Scientist: The binder covers an exposed strand of a peptidyl-prolyl cis-trans isomerase, the loop that follows it and a neighbouring helix.

The target is: MEITQTTIEVIKPGDGVNFPSAGDIVTLHYIGTLTDGKVFDSTRDRNSPLTMRIGVGQVIIGLDNAILLMSLGARCRLEIPAHDAYGSRGAGTAIPPNAALIYDVELLGIKQ

The starting minibinder, our first template, is: QRRRDHPVRIKVTPALREQLERMKRAGRASGVGAPPLREWLAIEPDPDNAPEYSNEDAIVSYDPERGTIVVYFN

Here is the predicted structure of the unmutated complex.
């Protein structure tokens, strides 16, 4: 499977009203997997949502951009090519070089 | 600048269409705060006429070959 650009598939629609702006604090649940299905990170496995500032480069650019396009309550499947993720370097032992990533992301909260 | 090199595609599916209807309903009431996605509430996917919308935050267009809406950030 070839993933060339970050792609969003909406699984559960959000409210269509409340979208994060760059600099907002968002609360997310996510599961990140490699294209072979291996999970490299999951807030759901640890039962602890992530709270973070979005749109400011605290996460890989594909995720940073995609979440700005989600409304409150949306759940989306994201396909992120390596150049929108960790590129040719990868990350530690979990993410190899040139890995495309798949995220299941749910936007639980937005604080301005 | 760097953000504009990383466009995002959104698959046009029934779930997306439901979200767009929610946005359209909300936009009629307020016209507020939604990012460039608000402009494509009027998009009817049409392979012969794929409109492009833009504002200060992004350029949004429809790619009929892939069945996706493409967002280029400014």

How do they meet?

Colleague: The binder's first strand pairs with target residues Thr6 to Ile8, its first helix lies along the loop around target Pro13, and its N-terminal tail reaches target Asn65. All structures and binding changes here are computed predictions, not laboratory measurements.

Scientist: What happens with the binder mutations His6→Lys, Arg9→Thr and Arg22→His?

Colleague: A large predicted loss. In the template, tail residue His6 hydrogen-bonds to target Asp84, strand residue Arg9 to target Gln5, and helix residue Arg22 to the backbone of target Gly14. The replacements may disturb these bonds, but the design cannot be placed reliably, and no single mutation can be blamed.

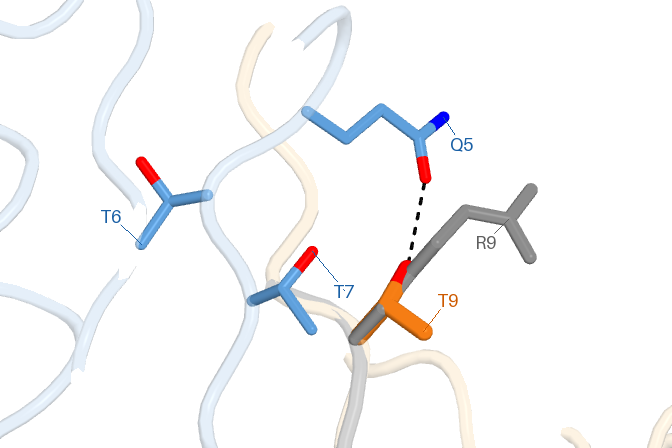
Arg9→Thr beside target Gln5, Thr6 and Thr7, with the old side chain gray, the new one orange and target residues blue. Only one of the repeated predictions is pictured each time, with dashes for its possible hydrogen bonds; the text goes by what most predictions agree on, which may be fewer bonds.

Scientist: And Val8→Met, Lys11→Gln and Gln19→Leu?

Colleague: Predicted affinity decreases sharply. Val8 normally nestles among target Thr6, Ile8, Asn65 and Leu69, where methionine may be too long. The other replacements cannot make Lys11's salt bridge to target Glu9 or Gln19's hydrogen bond to target Gly14. The new binding geometry is uncertain, so these are only possible causes.

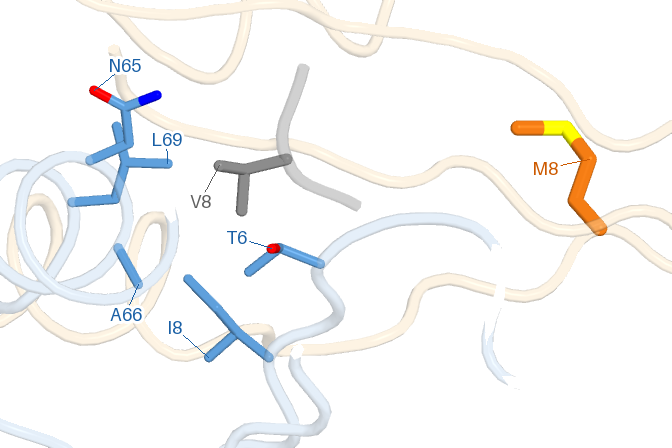
Val8→Met, overlaid on the template's pose, near target Thr6, Ile8, Asn65 and Leu69.

Scientist: What about Gly33→Gln, in the second helix?

Colleague: Predicted binding is essentially unchanged, so the template stays. Neither residue makes a lasting contact with the target here.

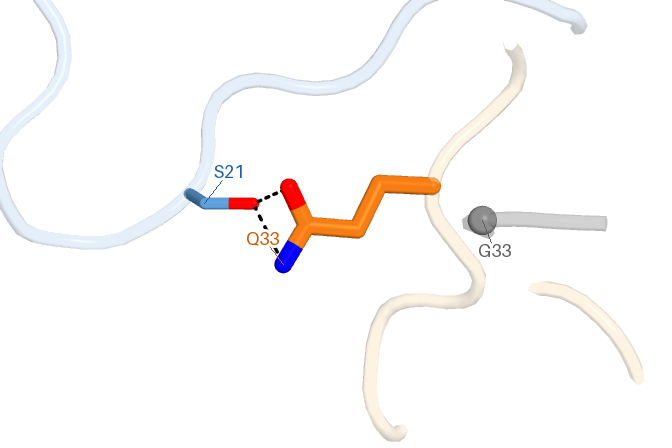
Gly33→Gln near target Ser21.

Scientist: How does Arg9→Ser with Leu16→Ala fare?

Colleague: It gives a predicted loss. Ser9 keeps the strand pairing and a hydrogen bond to target Gln5, but no longer lies against that residue. In the first helix, Ala16 settles against target Val10, which leucine only grazes. These modest shifts do not clearly explain the loss.

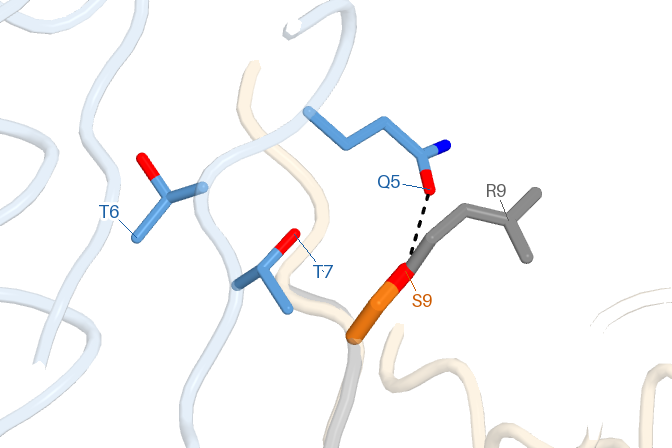
Arg9→Ser beside target Gln5, Thr6 and Thr7.

Scientist: What does Ile59→Arg do, in the third strand?

Colleague: Predicted affinity increases, and this design becomes the template. Neither side chain has a steady target partner, though binder Gln1 now rests against target Ile61, and binder Arg3 against target Gly55. The effect of swapping a hydrophobic residue for a charged one is presumably indirect.

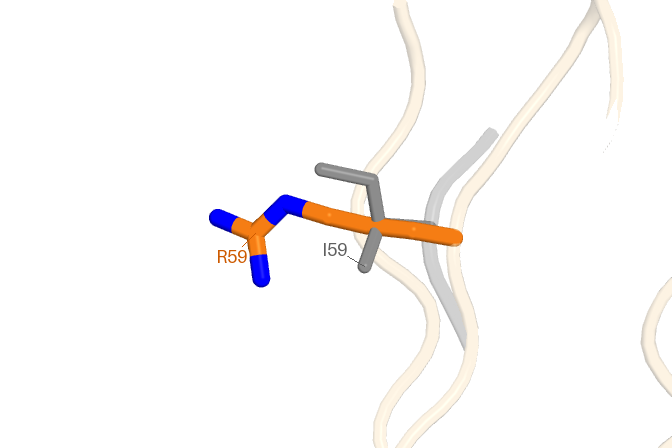
Ile59→Arg, with no target residue close enough to draw.

Scientist: Suppose we combine Arg3→Leu, Pro7→Phe and Arg9→Gln?

Colleague: The predicted loss is large. Arg3 hydrogen-bonds to target Asn65 and the backbone of target Gly55, whereas leucine has no side-chain donor and loses contact. Phe7 meets target Gln5, but Gln9 retains only the backbone pairing. Binder Gln1 and His6 also lose contacts, suggesting a loosened tail.

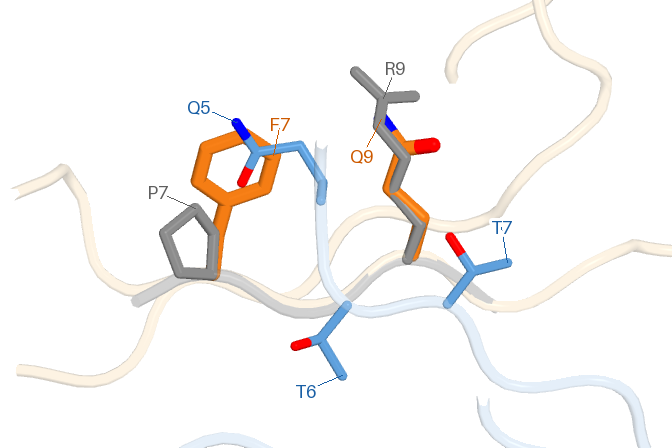
Arg9→Gln and Pro7→Phe beside target Gln5, Thr6 and Thr7.

Scientist: What about Arg3→Asn, Ile10→Gly and Ser30→Asn?

Colleague: Predicted affinity decreases steeply, leaving no dependable picture of the complex. Asparagine may be too short to reach Arg3's partners. Glycine removes the side chain that Ile10 rests on target Ile8 and could destabilize the strand. Ser30, in a loop, has no lasting contact to lose.

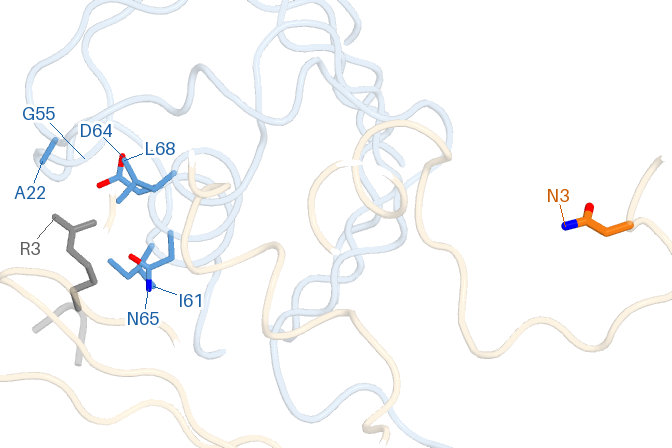
Arg3→Asn, overlaid on the template's pose, near target Gly55, Ile61, Asp64 and Asn65.

Scientist: And Val8→Arg with Arg22→Lys?

Colleague: That brings a large predicted loss, with the binder's placement uncertain. A long, charged arginine probably suits Val8's snug, partly hydrophobic site poorly. Lysine keeps Arg22's charge but may not reproduce its bond to target Gly14.

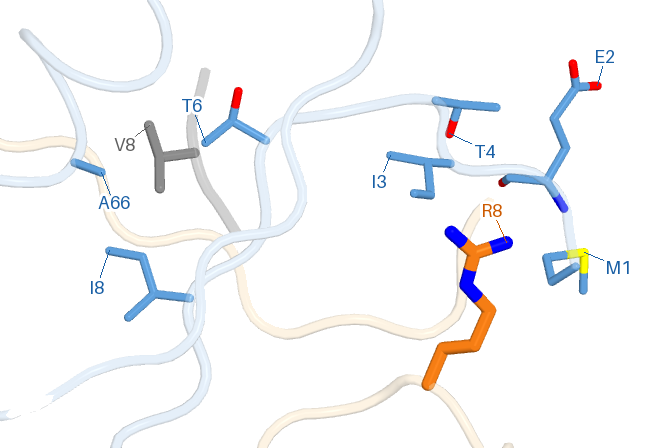
Val8→Arg, overlaid on the template's pose, near target Thr4, Thr6, Ile8 and Ala66.

Scientist: What comes of Pro35→Leu, Pro36→Ile and Asp46→Asn?

Colleague: A predicted gain, and all three enter the template. None of the old residues holds the target, and of the new ones only Ile36 brushes it, at Leu69. Binder Ala34 even loses contact with target Phe19. Replacing two prolines might regularize the second helix, but the contacts do not explain the gain, and loop residue Asn46 could contribute.

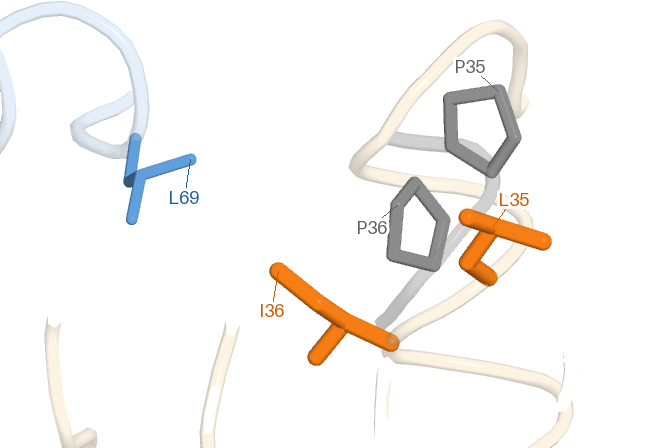
Pro35→Leu and Pro36→Ile near target Leu69, with the old binder overlaid on the new pose.

Scientist: How about Arg22→Tyr and Arg28→Ile?

Colleague: Predicted affinity holds level, and neither is kept. Tyr22 gives up arginine's contacts with target Pro13, Gly14 and Asp15, while loop residue Ile28 sits more fully against target Val17. That hydrophobic contact may offset what is lost.

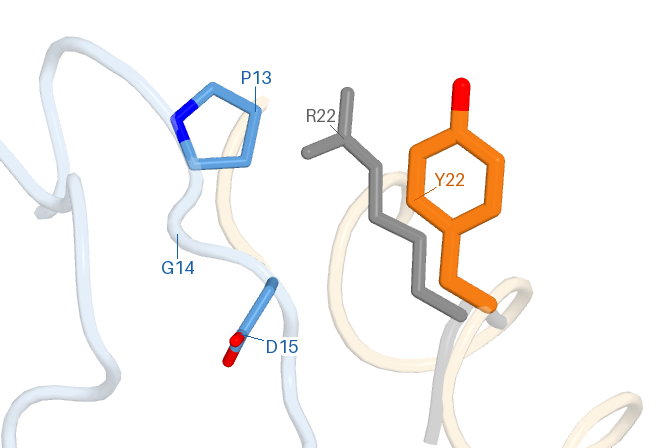
Arg22→Tyr near target Pro13, Gly14 and Asp15.

Scientist: And Glu18→Gln together with Gly33→Gln?

Colleague: Predicted affinity increases, making this the template. Gln18 lies against target Pro13 just as glutamate does, but without the charge, and Gln33 now reaches the ring of target Phe19. Gly33→Gln alone is neutral on the starting template, so the gain could reflect Gln18, the altered second helix presenting Gln33 differently, or both.

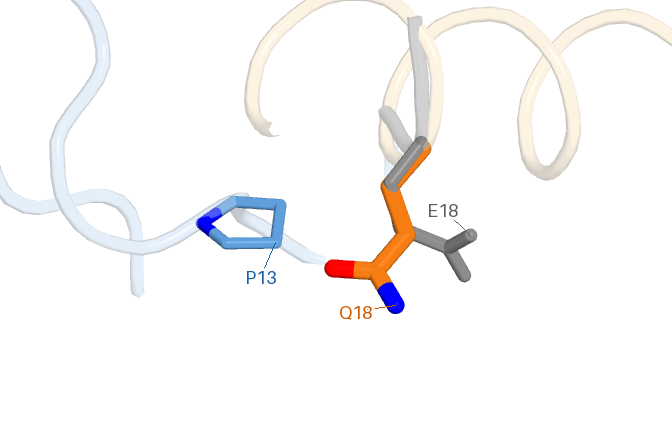
Glu18→Gln beside target Pro13.

Scientist: What does Arg66→Ala do?

Colleague: It makes no appreciable predicted difference and is not adopted. This loop arginine only skims target Thr4, so alanine probably forfeits little.

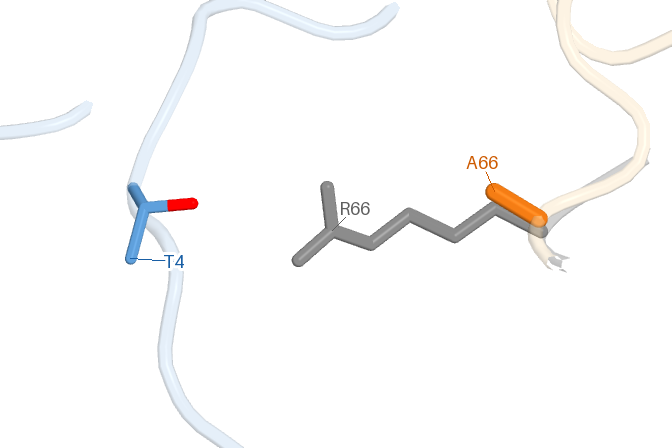
Arg66→Ala near target Thr4.

Scientist: What about Lys11→Arg, Gln18→Glu and Gln19→Ala?

Colleague: Predicted binding stays about the same, and the template stands. Arg11 forms salt bridges with both target Glu9 and Glu79, though it remains near the like charge of target Arg77. Glu18 still meets target Pro13, while Ala19 loses hydrogen bonds to target Gly14 and Ser71. These effects may cancel.

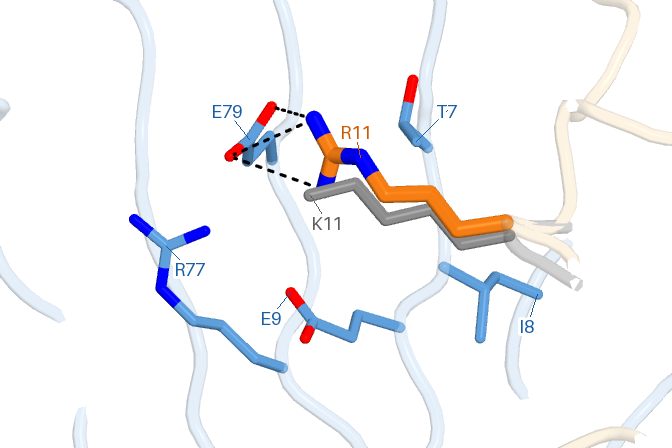
Lys11→Arg among target Thr7, Glu9, Arg77 and Glu79.

Scientist: How do Gln1→Phe and Arg9→Asn fare?

Colleague: The prediction is neutral, so neither carries forward. Phe1 lets go of target Ile61. Asn9 preserves the backbone pairing and a hydrogen bond to target Gln5, suggesting that this position can do without a positive charge.

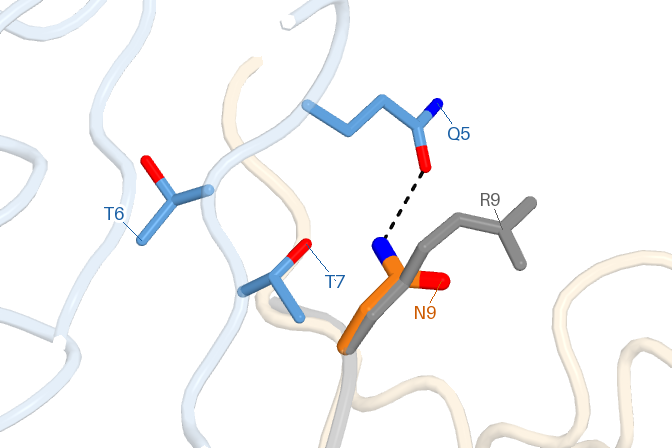
Arg9→Asn beside target Gln5, Thr6 and Thr7.

Scientist: And Lys11→Arg with Gln19→Val?

Colleague: Predicted affinity hardly moves, and the template is retained. Arg11 again adds a bridge to target Glu79. Val19 touches target Pro13 but cannot make glutamine's hydrogen bonds, so there may be a similar trade.

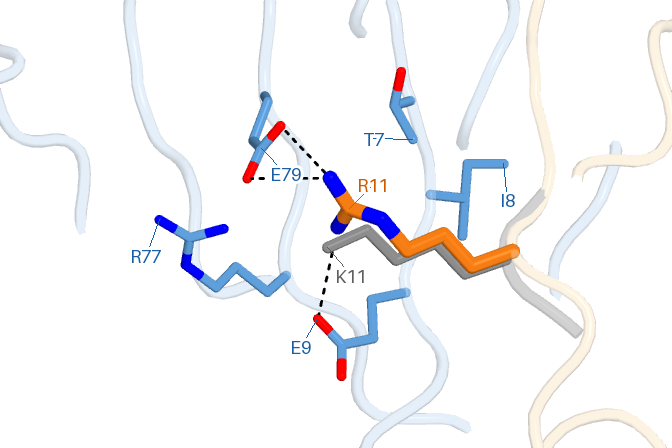
Lys11→Arg near target Glu9, Arg77 and Glu79.

Scientist: Suppose Lys11→Arg comes with Gln19→Leu and Met23→Ala?

Colleague: There is no clear predicted gain or loss, and nothing is kept. Arg11 bridges both target glutamates, and Leu19 lies against target Pro13 and Gly16 without hydrogen bonds. Ala23 loses methionine's reach to target Phe19. Since leucine is tolerated here, Val8→Met or Lys11→Gln looks the likelier cause of the earlier loss involving Leu19.

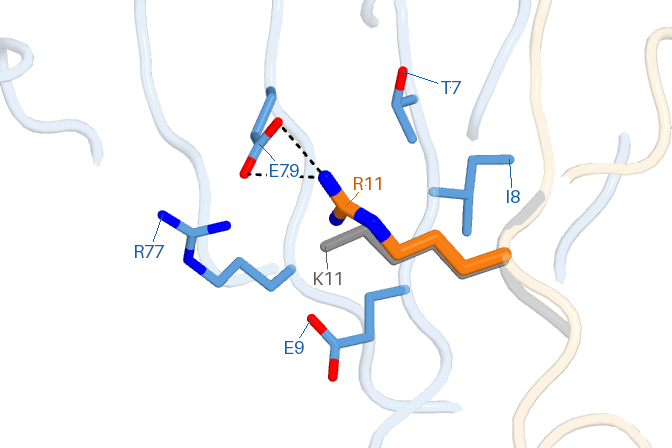
Lys11→Arg with target Thr7, Ile8, Glu9, Arg77 and Glu79.

Scientist: What about Met23→Leu and Ala26→Val, both in the first helix?

Colleague: Predicted binding is steady, leaving the template in place. Methionine's contacts with target Gly16 and Phe19 disappear, and both new side chains gather on target Val17. One nonpolar contact seems to substitute for another.

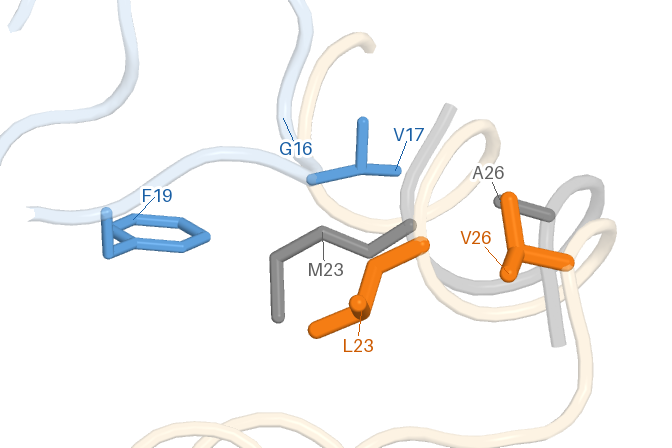
Met23→Leu and Ala26→Val near target Gly16, Val17 and Phe19.

Scientist: And Pro7→His with Val8→Trp?

Colleague: Predicted affinity decreases greatly. His7 meets target Gln5, but Trp8 loses valine's contacts with target Ile8 and Leu69, and binder Arg3 loses its hydrogen bonds to target Gly55 and Asn65. The bulky ring probably fails to fit and displaces the tail, although losing the rigid proline may matter too.

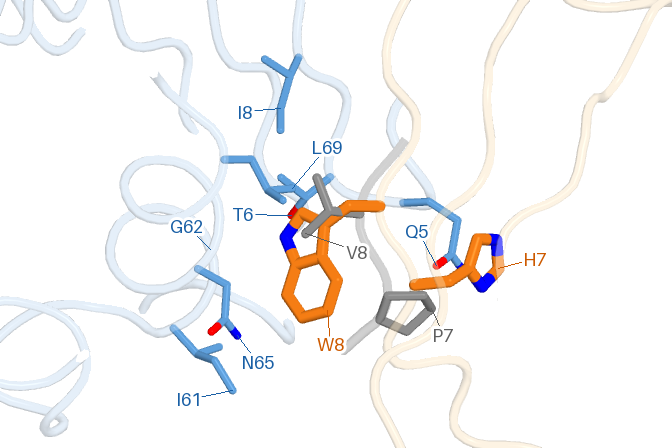
Val8→Trp and Pro7→His near target Gln5, Thr6, Ile8, Asn65 and Leu69.

Scientist: What happens with Arg9→His?

Colleague: Predicted affinity is about the same, so arginine stays. Histidine loses the hydrogen bond to target Gln5 but still lies against it and target Thr7, with the strand pairing intact. That bond appears dispensable, though a new salt bridge from binder Arg3 to target Asp64 may compensate.

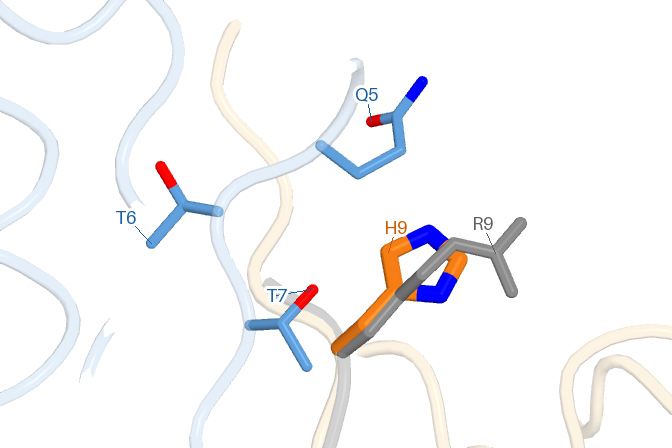
Arg9→His beside target Gln5, Thr6 and Thr7.

Scientist: Which design is best overall?

Colleague: The one carrying Glu18→Gln, Gly33→Gln, Pro35→Leu, Pro36→Ile, Asp46→Asn and Ile59→Arg. It shows a large predicted gain over the start, with a confidently modelled interface.

Its sequence is: QRRRDHPVRIKVTPALRQQLERMKRAGRASGVQALILREWLAIEPNPDNAPEYSNEDARVSYDPERGTIVVYFN

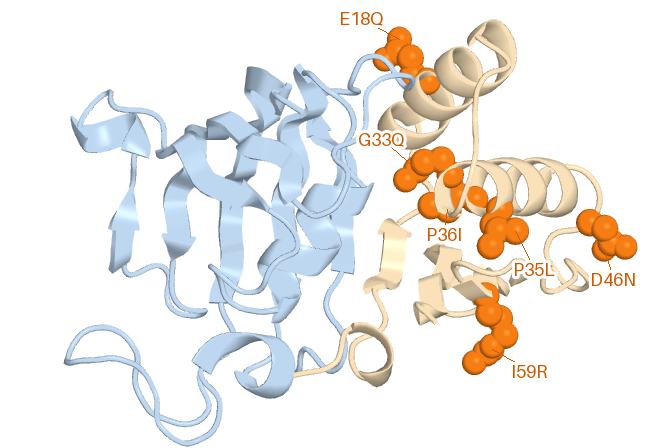
The final complex, with the target pale blue, the binder pale orange and side chains that differ from the start as orange spheres.

Scientist: So what does this target want from a binder?

Colleague: The predictions favor a strand paired with target Thr6 and Ile8, carrying a compact hydrophobic residue at binder position 8, a hydrophobic one at 10, and lysine or arginine at 11, facing target Glu9. Binder Val71 and Phe73 cover target Leu69 alongside it. In the tail, they favor the hydrogen bonds of Arg3 and His6 to target Gly55, Asn65 and Asp84.

Binder positions 9, 19, 22 and 23 accept some variety. The predicted gains come from the rim or beyond it, in designs with glutamines at 18 and 33, no prolines at 35 and 36, and arginine at 59. The predictions argue against bulky or charged residues at 8, glycine at 10, and shorter side chains at 3, though each of those warnings rests on designs with several mutations at once.